User: The target is the Sel1 domain protein repeat-containing protein from Candidatus Amoebophilus asiaticus.

Target sequence: MYQYGESVDKDYVKVVGWYQKAAAQGLARAQHNLGILYANGRGINKDEEQAVAWHQKAAEQGNMYAQNNLGDMYHKGWGVEKNDIKALKWYERAASQGDAEVQYNLERMYYNGWG

Starting minibinder: MPRSSPRRSLEDEPLEIEMAALLSEVIESGLPEEVSERVKKILQKADNADEKRRAIEEARRIIEEAKRAR

Co-folded model of the target and the binder:
Amino acid sequence: MYQYGESVDKDYVKVVGWYQKAAAQGLARAQHNLGILYANGRGINKDEEQAVAWHQKAAEQGNMYAQNNLGDMYHKGWGVEKNDIKALKWYERAASQGDAEVQYNLERMYYNGWG
Amino acid sequence: MPRSSPRRSLEDEPLEIEMAALLSEVIESGLPEEVSERVKKILQKADNADEKRRAIEEARRIIEEAKRAR
């Protein structure tokens, strides 16, 4: 049985360091996860502006989850000034730039697959 | 407005942490940039837990092979 979170803050200081290096190398998954860590203040002081900056980098690489999170941040004004126009743009990119098979299947299901 | 789509979250934390640690290890080891780019490409493609486990195994193999070649 896995004991998760036992020394959470100590482990997450190390984890942040690993994500920082991987994110600097351009791994979009690490950029997205570093953004989450900043947004939650886990292993690092909470900083919503840094969360936006890292989510932005991952979103620009097409990371669908970062695009959705960035949309949420603009919609709620977390780390950025609230802006529903920008929120919509990022949400639309996530919907249109997600996995082609998933996007295709959702479109078929949502619209009965035939227009 | 849509509220949110499914997210790649930290619920897979052990696998995500290990992937980040592996790429950090390549960088700190001073291996050629081609090795870190190859590892990054493999890790970037993994989407579900099974793919992440396979990517981690392959990345480890690549790193160990590169270390032996020095």

Advisor: All structures and binding outcomes here are computed predictions, not measurements.

User: Would the binder variant Pro14Lys/Ala20Val/Leu43Ala be preferred over the start?

Advisor: No, the start is predicted to bind better and remains the reference, the best design so far. Binder position 20 trades target Trp18 for Ala22 while keeping Tyr19, position 43 gains contact with target Leu27 and Arg29, and position 14 has no lasting partner either way. The binder shifts, and its Glu16 loses a hydrogen bond to target Asn33. Valine may be too bulky here, but no swap can be singled out.

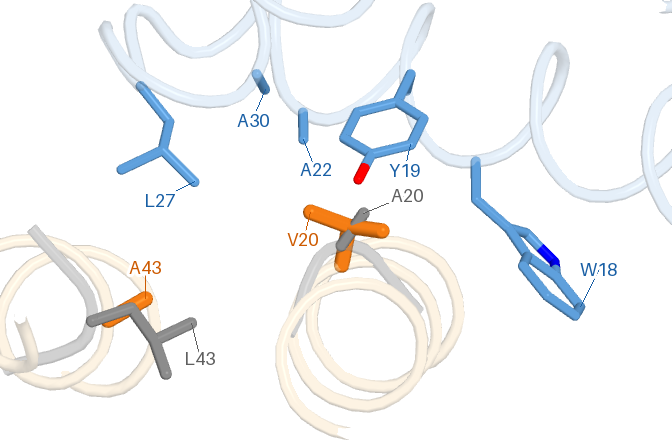
Ala20Val and Leu43Ala, with old side chains gray, new ones orange, and target residues including Trp18, Tyr19 and Leu27 blue. Throughout, dashed lines are the polar contacts of just the one model drawn; a bond that most other predictions lack is treated as absent in the text.

User: Is Arg8Asn predicted to strengthen or weaken binding?

Advisor: Neither; predicted binding stays about the same, so the reference stands. In the binder's opening loop, arginine only grazes target Ile36, while asparagine makes a backbone hydrogen bond with target Asn40, to no evident benefit.

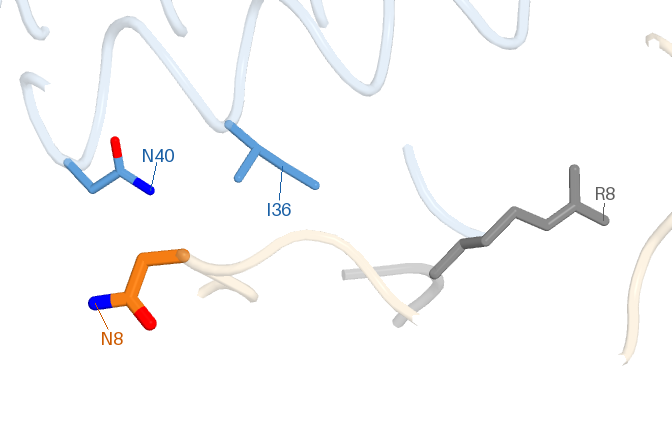
Arg8Asn beside target Ile36 and Asn40.

User: Does Ser5Gly tend to improve or spoil binding?

Advisor: It improves predicted binding and becomes the reference. This loop position moves from brushing target Asn68 to brushing Asp72, Lys76 and Trp78. Binder Pro6 now meets target Asn69, and binder Arg8 meets target Trp78, suggesting that glycine's flexibility helps its neighbors settle.

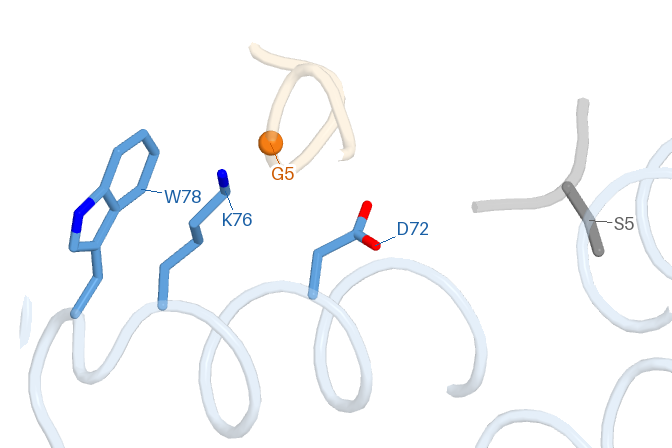
Ser5Gly near target Asp72, Lys76 and Trp78.

User: Can I order Glu28Met/Leu43Phe/Ala46Leu without losing binding?

Advisor: No, predicted binding drops sharply, and the binder cannot be reliably placed. In the reference, Glu28 forms a salt bridge with target Lys21, while binder Leu43 and Ala46 make backbone hydrogen bonds to target Arg29. Lost charge or added bulk could be responsible.

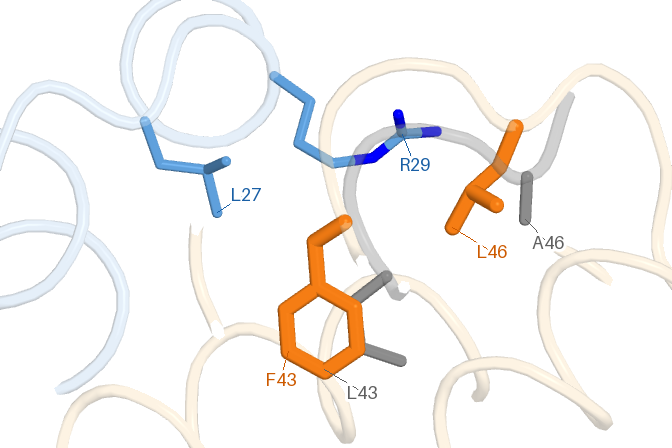
Leu43Phe and Ala46Leu near target Leu27 and Arg29.

User: Would Arg8Val be preferred over the reference?

Advisor: No, the reference is predicted to bind better. Its Arg8 rests against target Trp78 and has a backbone hydrogen bond with target Asn40. Valine keeps neither, and binder Pro6 loses contacts as the pose shifts. Since asparagine is tolerated in the starting design, valine's branched, nonpolar shape may matter more than the missing charge.

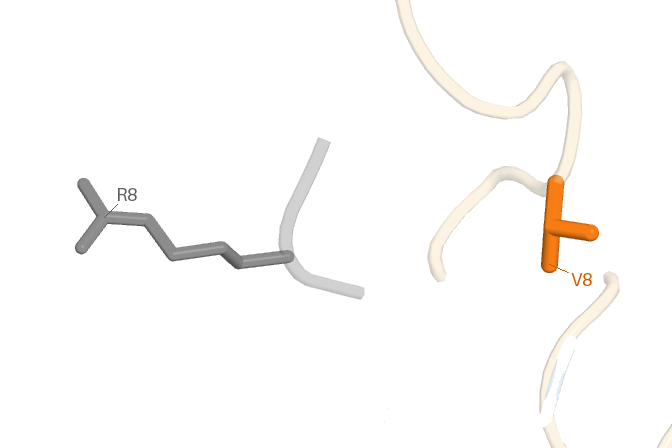
Arg8Val, with no target residue close enough to draw.

User: Does Glu13Phe/Ala21Met/Ile27His strengthen or weaken binding?

Advisor: It is predicted to weaken it greatly, leaving no dependable binding mode. Along the reference's first helix, Glu13 bonds with target Tyr12 and Arg42, Ala21 touches target Trp18, and Ile27 meets target Ala22 and Gln25. Removing polar bonds or crowding this face could hurt, though the effects cannot be separated.

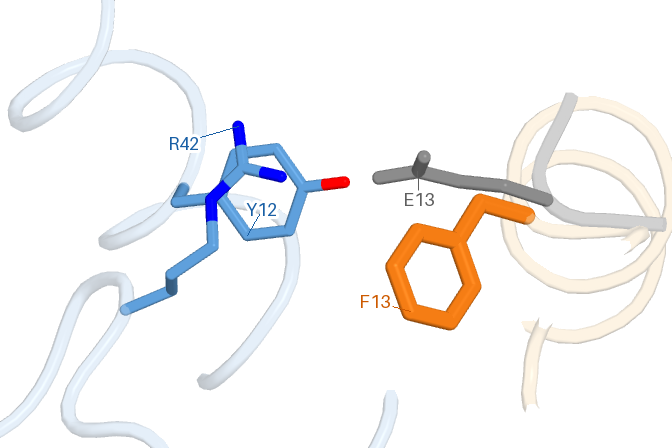
Glu13Phe overlaid on the reference pose beside target Tyr12 and Arg42.

User: Does Asp12Glu tend to improve or spoil binding?

Advisor: On this reference, it badly spoils predicted binding, and the pose becomes uncertain. Binder Asp12 is a loop residue without a steady partner, so the contacts do not explain why one extra methylene costs so much.

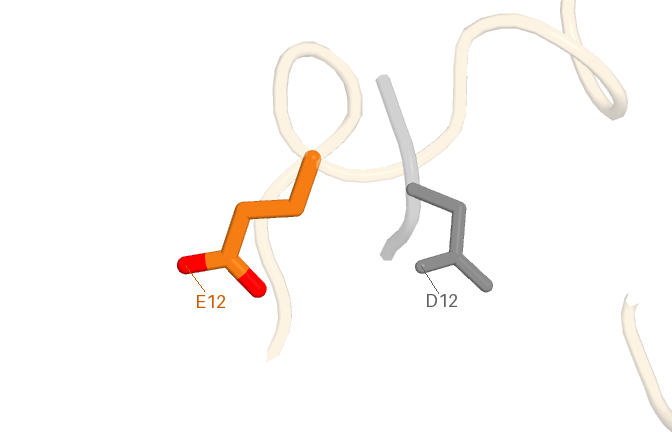
Asp12Glu, with no target residue in drawing range.

User: Can I order Lys52Glu without losing binding?

Advisor: No, binding is expected to fall steeply, with no convincing docked arrangement. Lys52, in the binder's third helix, lies near the similarly charged target Arg29, so reversal looks attractive on paper. The contacts leave the loss unexplained.

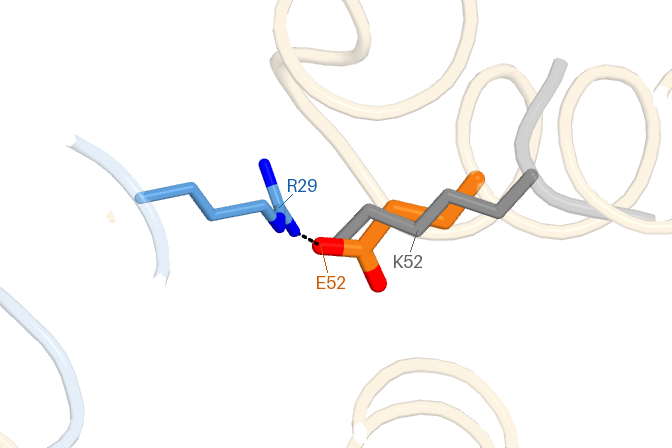
Lys52Glu near target Arg29.

User: Would Arg7Glu/Leu10Gly/Glu11Pro be preferred over the reference?

Advisor: Yes, it is predicted to bind better, and all three swaps carry forward. Binder Arg7 gives up bonds to target Asn69 and Glu101, and binder Leu10 gives up contact with target Tyr19, Asn33 and Ile36. Like the old Glu11, none of the new loop residues holds the target steadily.

Instead the binder shifts: its Arg8 pairs with target Glu101, its Glu16 lies against target Arg29, and its Ser24 hydrogen-bonds to the backbone of target Trp18. Together, the swaps may reshape the loop so that the first helix sits better.

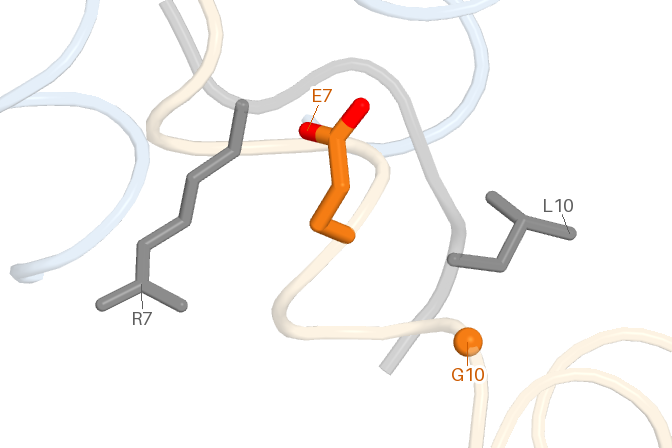
Leu10Gly and Arg7Glu, with no target residue near enough to show.

User: Does Glu28Arg strengthen or weaken binding?

Advisor: It is predicted to weaken it. Glutamate leans on target Lys21 and forms a salt bridge with it, whereas arginine finds no stable partner, plausibly through charge repulsion. Binder Glu13 also loses its salt bridge to target Arg42.

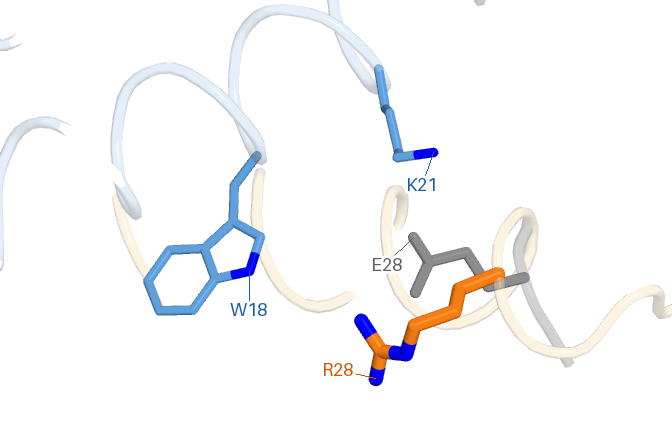
Glu28Arg near target Trp18 and Lys21.

User: Does Glu16Lys tend to improve or spoil binding?

Advisor: It severely spoils predicted binding, and no trustworthy pose emerges. Glu16, on the binder's first helix, pairs with target Arg29 and hydrogen-bonds to target Asn33. Lysine probably turns that attraction to arginine into repulsion.

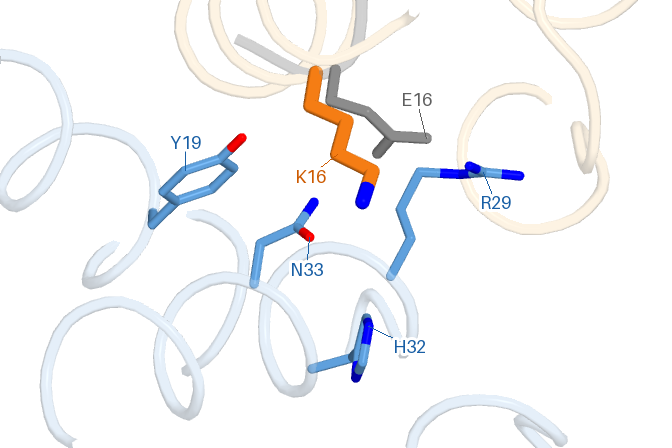
Glu16Lys overlaid on the reference pose near target Tyr19, Arg29, His32 and Asn33.

User: Can I order Leu23Gly without losing binding?

Advisor: No, predicted binding falls a long way, and the binder's placement is unclear. Its Leu23 nestles among target Ala22, Gln25 and Leu27. Glycine removes that hydrophobic side chain and may also loosen the first helix.

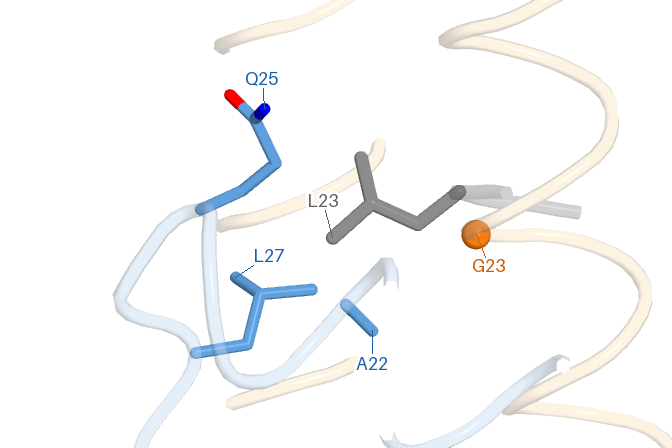
Leu23Gly beside target Ala22, Gln25 and Leu27.

User: Would Ser24Ala be preferred over the reference?

Advisor: Yes, it is predicted to bind better and becomes the reference. Alanine keeps serine's contact with target Trp18 and Lys21 but drops the hydrogen bond to the Trp18 backbone. A small, nonpolar, helix-favoring residue beside the aromatic ring may be worth more than that bond.

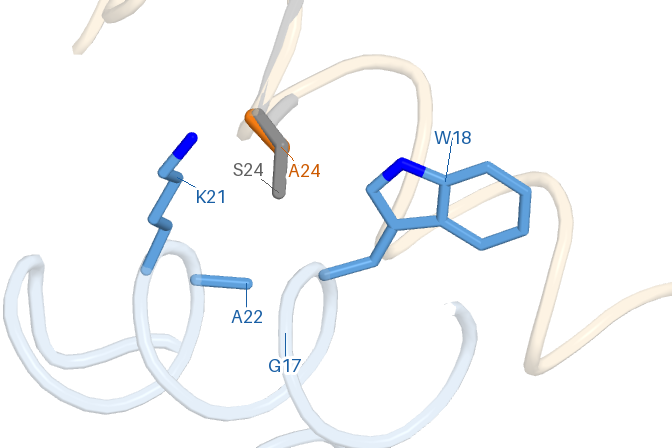
Ser24Ala beside target Gly17, Trp18, Lys21 and Ala22.

User: Does Glu7Gly/Ile17Leu/Lys40Asn strengthen or weaken binding?

Advisor: It is predicted to weaken it greatly, with no reliable fit. Binder Glu7 has no regular partner, but Ile17 lies across target Val15, Trp18 and Tyr19. Lys40, on the binder's second helix, hydrogen-bonds to the backbone of target Gln25 and runs along target Gly26 and Leu27. Disturbing either patch could matter, as could a looser loop.

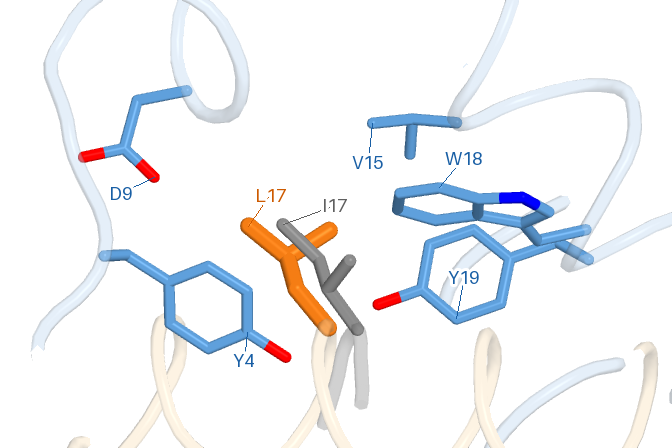
Ile17Leu among target residues including Val15, Trp18 and Tyr19.

User: Does Glu28Asn tend to improve or spoil binding?

Advisor: It spoils predicted binding by a wide margin. Asparagine still touches target Lys21, but a hydrogen bond replaces the salt bridge. Alongside Glu28Arg, this suggests that negative charge matters here, though the contacts do not explain the size of the drop.

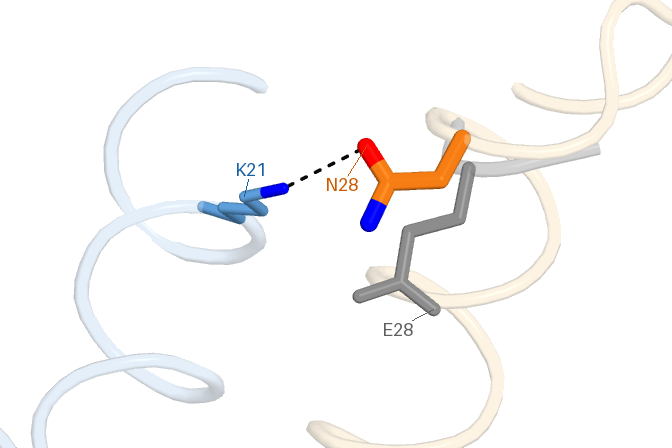
Glu28Asn beside target Lys21.

User: Can I order Lys40Glu without losing binding?

Advisor: No, expect a large drop in predicted binding, with no well-defined complex. Glutamate cannot donate lysine's hydrogen bond to the backbone of target Gln25, and its shorter chain may cover target Gly26 and Leu27 less well.

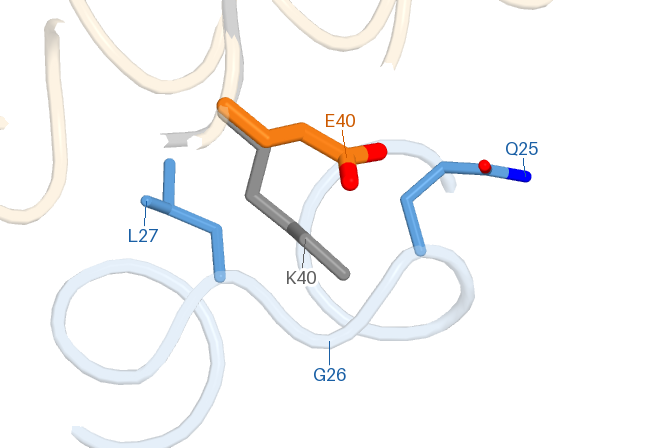
Lys40Glu overlaid on the reference pose near target Gln25, Gly26 and Leu27.

User: Would Asp12Glu be preferred if made on the current reference?

Advisor: No; neither is predicted to bind better, so aspartate stays. Unlike the unengaged aspartate, glutamate contacts target Tyr12 and forms a salt bridge with target Arg42. But the binder shifts, its Glu13 loses the hydrogen bond to target Tyr12, and its Glu16 no longer lies against target Arg29, so gains and losses may cancel. The contrast with the earlier Asp12Glu trial suggests that the surrounding sequence matters.

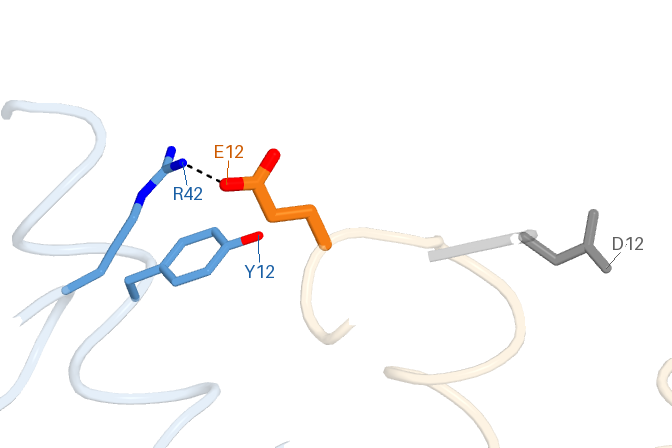
Asp12Glu near target Tyr12 and Arg42.

User: Which design is best overall, and what does this target want?

Advisor: The best carries Ser5Gly/Arg7Glu/Leu10Gly/Glu11Pro/Ser24Ala. It is predicted to bind far better than the start, with a confidently modelled interface.

Final sequence: MPRSGPERSGPDEPLEIEMAALLAEVIESGLPEEVSERVKKILQKADNADEKRRAIEEARRIIEEAKRAR

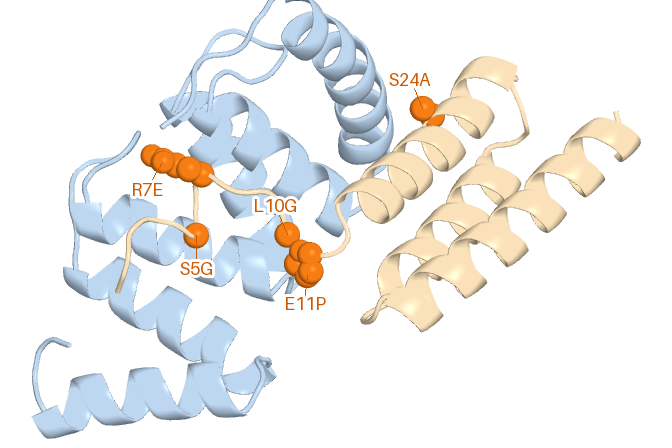
The final complex, with the target pale blue, the binder pale orange and side chains that differ from the start as orange spheres.

The predictions favor a first binder helix with a nonpolar face against the target stretch from Val15 to Leu27: larger aliphatic side chains at Ile17, Leu23 and Ile27, and small alanines at 20, 21 and 24 against target Trp18. Acidic residues flank it, with binder Glu16 meeting target Arg29 and Asn33, and binder Glu28 meeting target Lys21.

They also favor keeping binder Lys40 at the backbone of target Gln25, with binder Leu43, Gln44 and Ala46 along target Leu27 to Arg29. In the opening loop, glycine at 5 and the combined swaps at 7, 10 and 11 help despite little direct contact.

Changes to avoid, by these predictions, are reversing the charge at binder positions 16, 28, 40 or 52, neutralizing 28, stripping the side chain from 23, and putting valine at 8.